# Side-chain swaps in a minibinder against a Sphingomonas Hpt domain

The target was an Hpt (histidine phosphotransfer) domain-containing protein from an unclassified Sphingomonas, and the sequence used may represent one domain of it. The site was a largely helical surface bearing leucine, methionine and phenylalanine side chains alongside several arginines.

Target sequence: MNEPTDLTERMRPLRARFLKRLSEDREALLVAHAGADAAALHAICHRLAGNAGLFGFTELGGAARRVEDAIVNDQEPDLRDRLIDQLLEMLTATVQDPEP

Starting minibinder, 94 residues: MSRMEKAYEKAKKELRRWEEERGDPHSKDVVILLEYLLIAYMAGDPELFDAILDLLEEVVPGKKEIIKELREAYRGGNDDFEKILKKFIKILRQ

Predicted starting complex, target first:
Amino acid sequence: MNEPTDLTERMRPLRARFLKRLSEDREALLVAHAGADAAALHAICHRLAGNAGLFGFTELGGAARRVEDAIVNDQEPDLRDRLIDQLLEMLTATVQDPEP
Amino acid sequence: MSRMEKAYEKAKKELRRWEEERGDPHSKDVVILLEYLLIAYMAGDPELFDAILDLLEEVVPGKKEIIKELREAYRGGNDDFEKILKKFIKILRQ
């Protein structure tokens, strides 16, 4: 008789899905940024800001929230671009070495 | 605070109250999954929301109908999501 599996083990497939999606999110952010699609940028960042901490990626979530806030507050384009670049760098690093 | 954020905080308080009443590991797992469901809901992440519902169905077998109601309320843009979640919590307490 198998012992009950704890929630961490049950959540492992969901964490794997989140990590796989980060690569897709990075590509979608690149496309949205190149196209100046503020709505798409906001939607992606809002989701990342909300979900990343759930899987232990608090710094990634914070970077996404800073981009989201910059969009909502209509911050200067140079600042917005720097925040987007920082988020993209963090996404690249996380996809290559996913540790919280 | 938006209406959705107020509903979220209220639901979270209800879940913690239920966990305290039960105190067993199974009830704790269900509460955690419902909290994660709320996070996915607030983030606007339908894929994560559905994946968490699938996991809830595995953890609380025999509750397929109320889980179906939650999924339909979310996908249909139903403003009654909080009420359906409260119904789910009451059913689980039985």

All structures and binding outcomes here were computational estimates, and none was measured. Each candidate was made from, and compared with, the best design up to that point, called the working design. All swaps were in the binder.

## Helix 2 and the adjoining loop

The first candidate changed aspartate 29 to alanine and alanine 43 to isoleucine, and it ranked worse. Position 29 only grazed target Leu7 in either form, while Ile43 rested on target Gly50 as the alanine had. The branched side chain may have been too bulky so close to the target backbone, but the contacts did not show which swap was responsible.

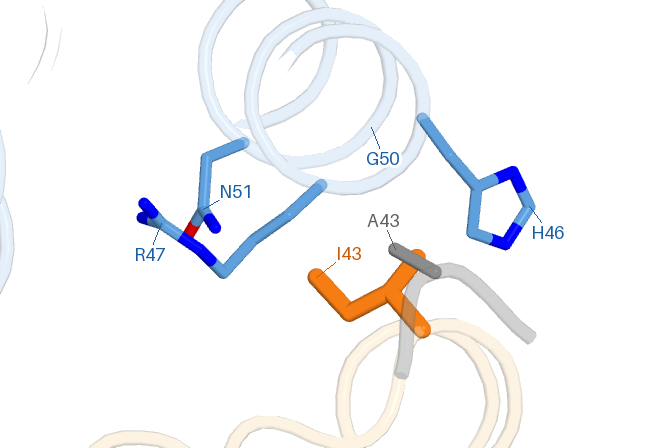
Alanine 43 to isoleucine near target His46, Arg47, Gly50 and Asn51, with the old side chain gray, the new one orange and target residues blue. Throughout, dashed lines are the polar contacts of just the one model drawn; the text counts only contacts that most of the models share.

Changing aspartate 45 to tryptophan together with leucine 48 to asparagine gave a large predicted loss. Asp45, in the loop, had formed a salt bridge with target Arg21, a hydrogen bond with Asn51 and a packing contact with Arg47. Leu48 had lain against target Leu14 and Phe55. The candidate could not be placed reliably, plausibly because it removed both a complementary charge and a hydrophobic anchor.

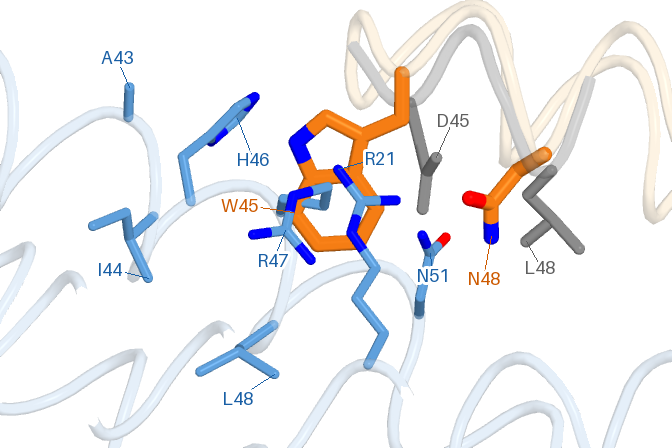
Aspartate 45 to tryptophan and leucine 48 to asparagine, overlaid on the earlier pose, near target residues including Arg21, His46, Arg47 and Asn51.

Aspartate 45 to glutamate, made alone, ranked worse. The charge was preserved, yet the binding pose was again uncertain. This suggested that reach mattered as well as charge: an extra methylene may have kept the carboxylate from meeting target Arg21 and Asn51 together.

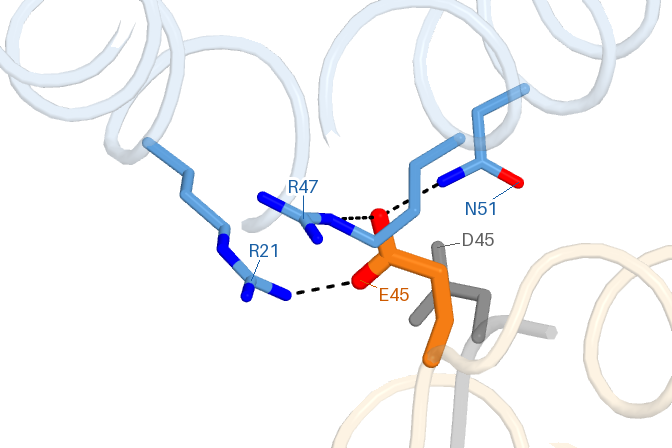
Aspartate 45 to glutamate beside target Arg21, Arg47 and Asn51.

## Helix 3 and the binder's interior

A candidate combining glycine 44 to aspartate, leucine 55 to isoleucine and valine 59 to methionine produced a predicted gain and became the working design. Asp44 touched target His46, where glycine had made no steady contact. Ile55 kept the leucine's contact with target Arg10 and added Leu14, and the longer Met59 settled against Arg10, which valine had only brushed. Fuller packing probably helped, although no single swap could be credited.

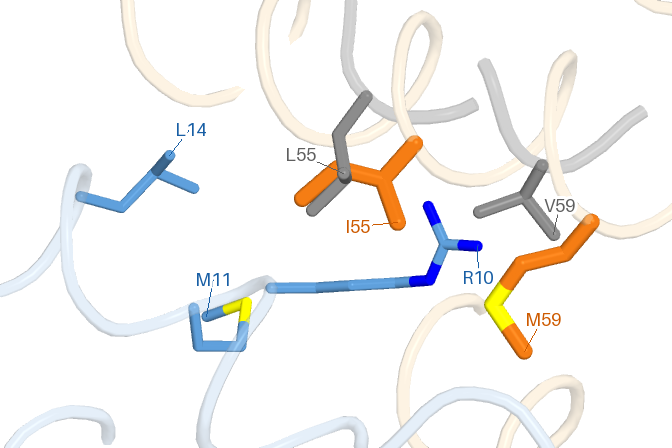
Leucine 55 to isoleucine and valine 59 to methionine beside target Arg10, Met11 and Leu14.

Leucine 85 to phenylalanine left the ranking essentially unchanged and was not kept. Neither side chain, on helix 5, made steady contact with the target. Binder Asp45 stopped packing against target Asn51, with no evident cost.

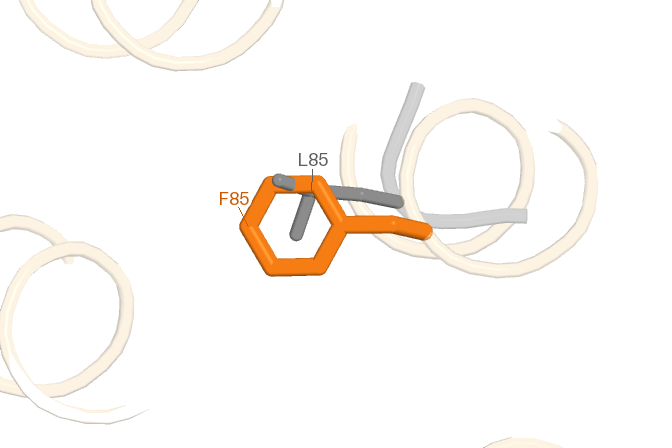
Leucine 85 to phenylalanine, with no target residue near enough to be drawn.

With isoleucine 55 to arginine, the candidate ranked far worse. Ile55 had packed against target Arg10 and Leu14, whereas the arginine version had no dependable pose. A positive charge was probably poorly suited to a place between another arginine and a hydrophobic side chain.

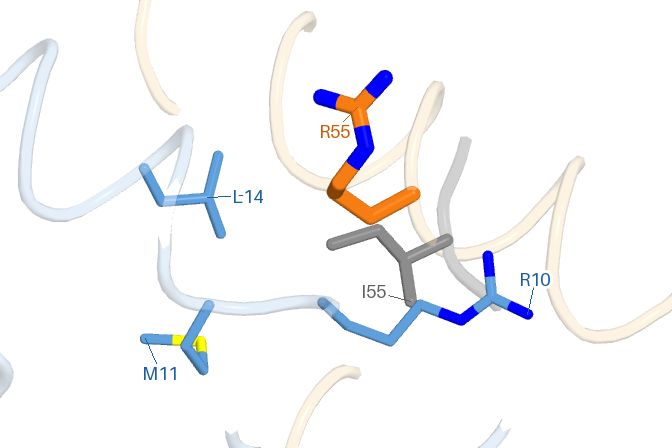
Isoleucine 55 to arginine near target Arg10, Met11 and Leu14.

## Contacts along the target's N-terminal helix

Aspartate 29 to histidine, paired with leucine 33 to isoleucine, ranked about level and was set aside. Both positions touched target Leu7 before and after, and His29 also reached Pro4. The added contact brought no net benefit.

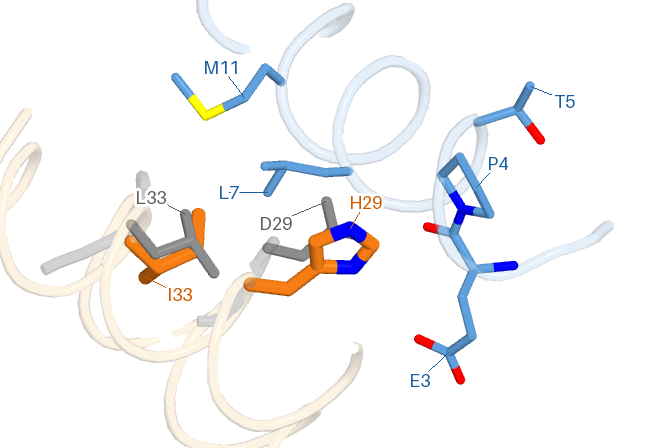
Aspartate 29 to histidine and leucine 33 to isoleucine near target Glu3, Pro4, Thr5, Leu7 and Met11.

A large predicted loss followed the swaps of proline 25 to tyrosine, alanine 51 to tyrosine and methionine 59 to tryptophan. Position 25 remained clear of the target. Tyr51 kept the contact with target Leu14 and hydrogen-bonded to the Arg10 backbone, while Trp59 lay on Pro4 and Leu7 instead of Arg10. Elsewhere, binder Asp29 lost its packing against target Leu7, and Asp45 and Leu48 lost theirs against Asn51. The large rings may have shifted the helices, costing more than their new contacts supplied.

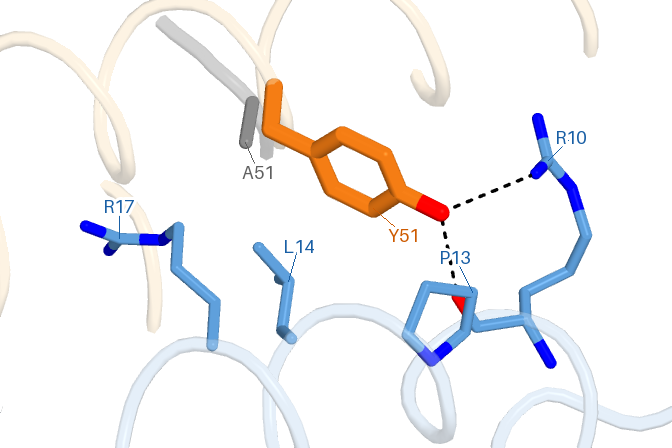
Alanine 51 to tyrosine beside target Arg10, Pro13, Leu14 and Arg17.

Isoleucine 52 to leucine ranked better and was carried forward. The isoleucine had scarcely reached target Leu14, but leucine packed against both Met11 and Leu14. Because the two side chains are isomers, the benefit probably came from shape, with branching farther from the backbone suiting this hydrophobic patch. Binder Asp45 lost its packing against target Asn51 in this model.

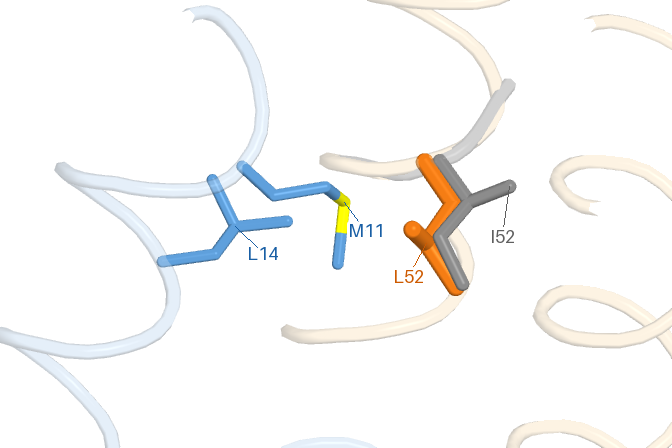
Isoleucine 52 to leucine beside target Met11 and Leu14.

The candidate with isoleucine 32 to threonine and alanine 51 to glycine gave a predicted gain and replaced the working design. Thr32 still touched target Leu7, while Gly51 made only marginal contact with Leu14, on which alanine had rested. Binder Glu47 gained packing against target Arg17, and Ile55 against Met11, although Asp44 lost its hydrogen bond and packing with His46. Smaller side chains may have let helix 3 sit closer, but the two swaps were not tested separately.

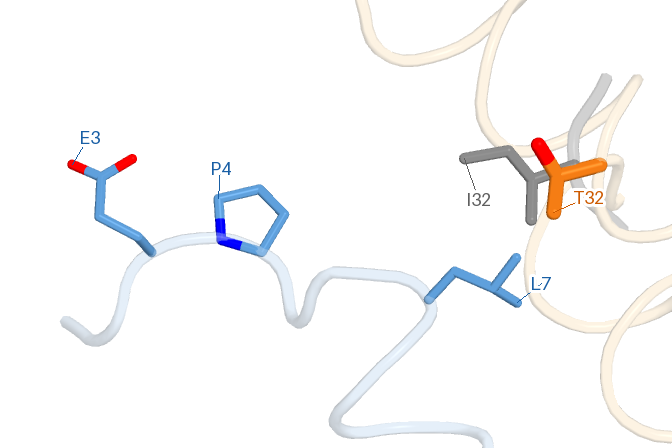
Isoleucine 32 to threonine near target Glu3, Pro4 and Leu7.

## The target-facing side of helix 2

Together, aspartate 29 to serine, isoleucine 39 to threonine and methionine 42 to valine made no appreciable difference and were not adopted. Ser29 exchanged target Leu7 for contact with Pro4 and a hydrogen bond to Asp6. Binder Thr32 also reached Pro4, and Tyr36 hydrogen-bonded to target Glu3. Thr39 stayed on target Leu54, and position 42 kept its hydrogen bond to His46, which used the backbone and so needed no particular side chain.

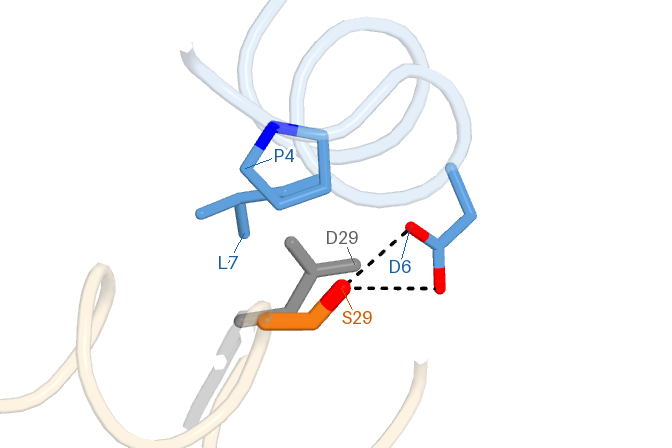
Aspartate 29 to serine near target Pro4, Asp6 and Leu7.

Leucine 33 to alanine, isoleucine 39 to threonine and isoleucine 66 to valine ranked on a par with the working design, which stayed in place. The smaller residues at 33 and 39 still touched target Leu7 and Leu54, respectively, suggesting that neither contact needed a large side chain. Position 66 stayed away from the target, and binder Asp44 regained contact with target His46.

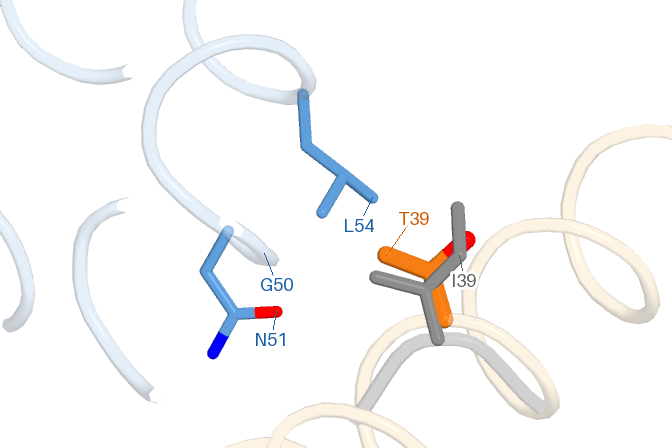
Isoleucine 39 to threonine near target Gly50, Asn51 and Leu54.

Neither gain nor loss was predicted for aspartate 29 to glutamate, alanine 43 to serine and glycine 76 to serine, and the candidate was dropped. Glu29 kept the contact with target Leu7 and hydrogen-bonded to its backbone, but brought its negative charge close to Asp6, so these effects may have canceled. Ser43, like alanine, only skimmed target His46, Arg47, Gly50 and Asn51, and position 76 made no steady contact. Binder Asp44 recovered its hydrogen bond and packing with His46, without a net improvement.

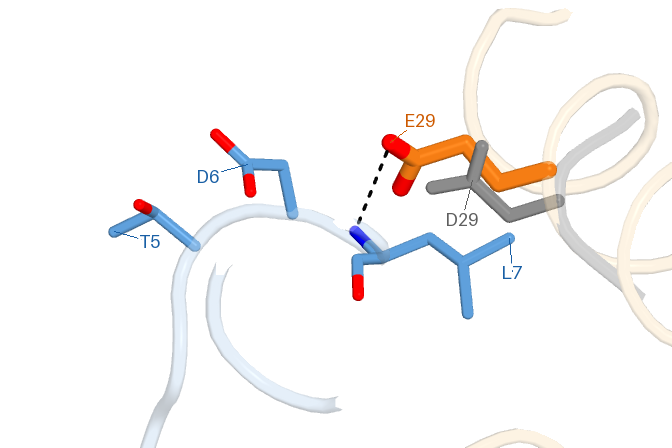
Aspartate 29 to glutamate near target Thr5, Asp6 and Leu7.

The ranking held steady when leucine 33 to alanine was combined with methionine 42 to valine, and the working design was retained. Ala33 still met target Leu7, and the backbone of Val42 still bonded to His46, consistent with tolerance at both positions.

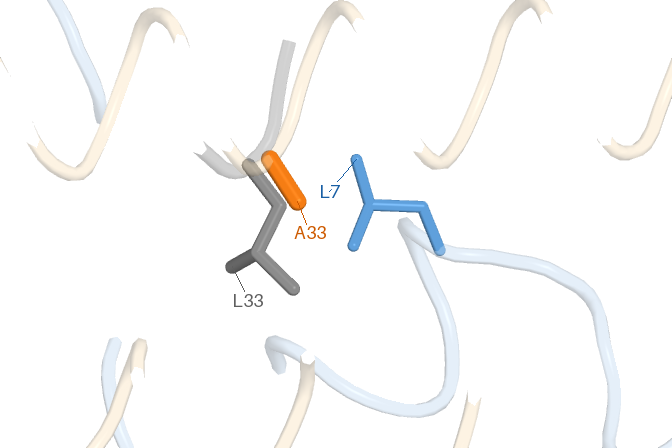
Leucine 33 to alanine beside target Leu7.

## Peripheral positions

Asparagine 78 to serine was neutral and was not kept. This loop position had no steady contact with the target in either form.

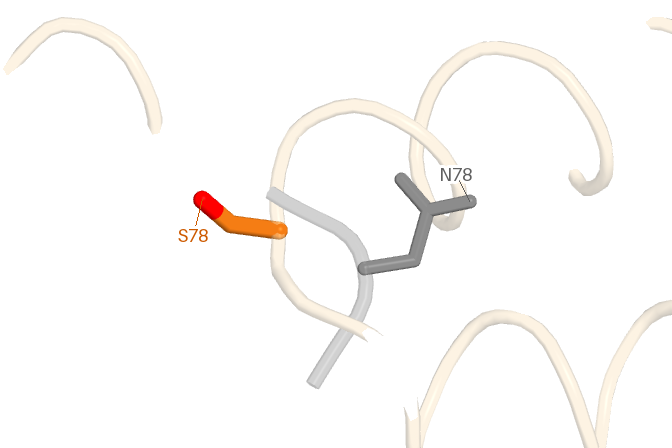
Asparagine 78 to serine, with the old binder overlaid on the new pose and no target residue close enough to appear.

Isoleucine 39 to threonine with glutamate 58 to aspartate ranked much the same and was not taken up. Thr39 remained against target Leu54, and the shorter Asp58 preserved the salt bridge to Arg10, whose flexible side chain could presumably accommodate either acid.

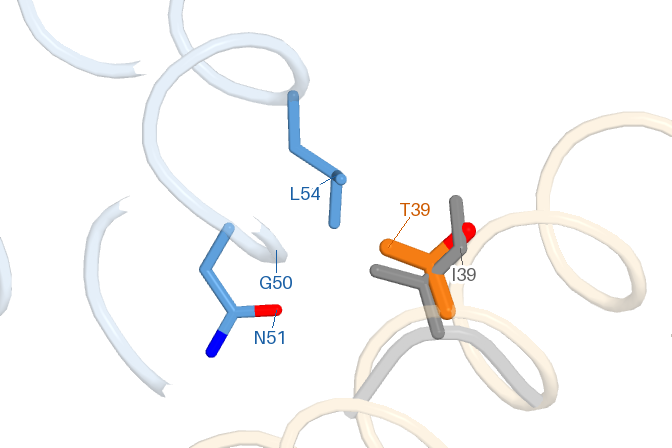
Isoleucine 39 to threonine beside target Gly50, Asn51 and Leu54.

## The complete interface

The best design carried Thr32, Asp44, Gly51, Leu52, Ile55 and Met59 in place of the starting residues. It ranked far better than the start, and its interface was predicted with confidence.

Final sequence: MSRMEKAYEKAKKELRRWEEERGDPHSKDVVTLLEYLLIAYMADDPELFDGLLDILEEMVPGKKEIIKELREAYRGGNDDFEKILKKFIKILRQ

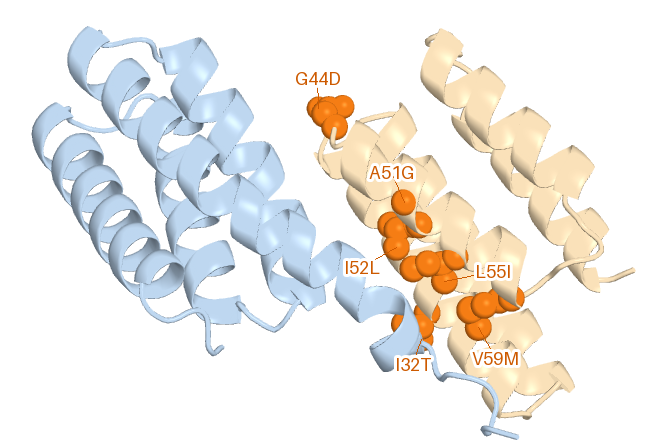
The final complex, with the target pale blue, the binder pale orange and side chains that differ from the start as orange spheres.

The predictions favored closely fitted aliphatic side chains on helix 3: binder Leu48 against target Leu14, Asn51 and Phe55, Leu52 against Met11 and Leu14, Ile55 against Arg10, Met11 and Leu14, and Met59 against Arg10. On helix 2, Tyr36 covered target Met11 and Leu54, though it was never varied. Binder acids complemented the surrounding target arginines, with Asp45 at Arg21, Glu47 at Arg17 and Arg21, and either acid at position 58 meeting Arg10. Position 45 favored aspartate even over glutamate.

Binder positions 29, 33, 39 and 42 tolerated several residues, and small side chains appeared suitable at 32, 43 and 51. The predictions argued against arginine at 55 and, less directly because the swaps came in groups, against a polar residue at 48, extra bulk at 43, and large aromatics at 45, 51 or 59.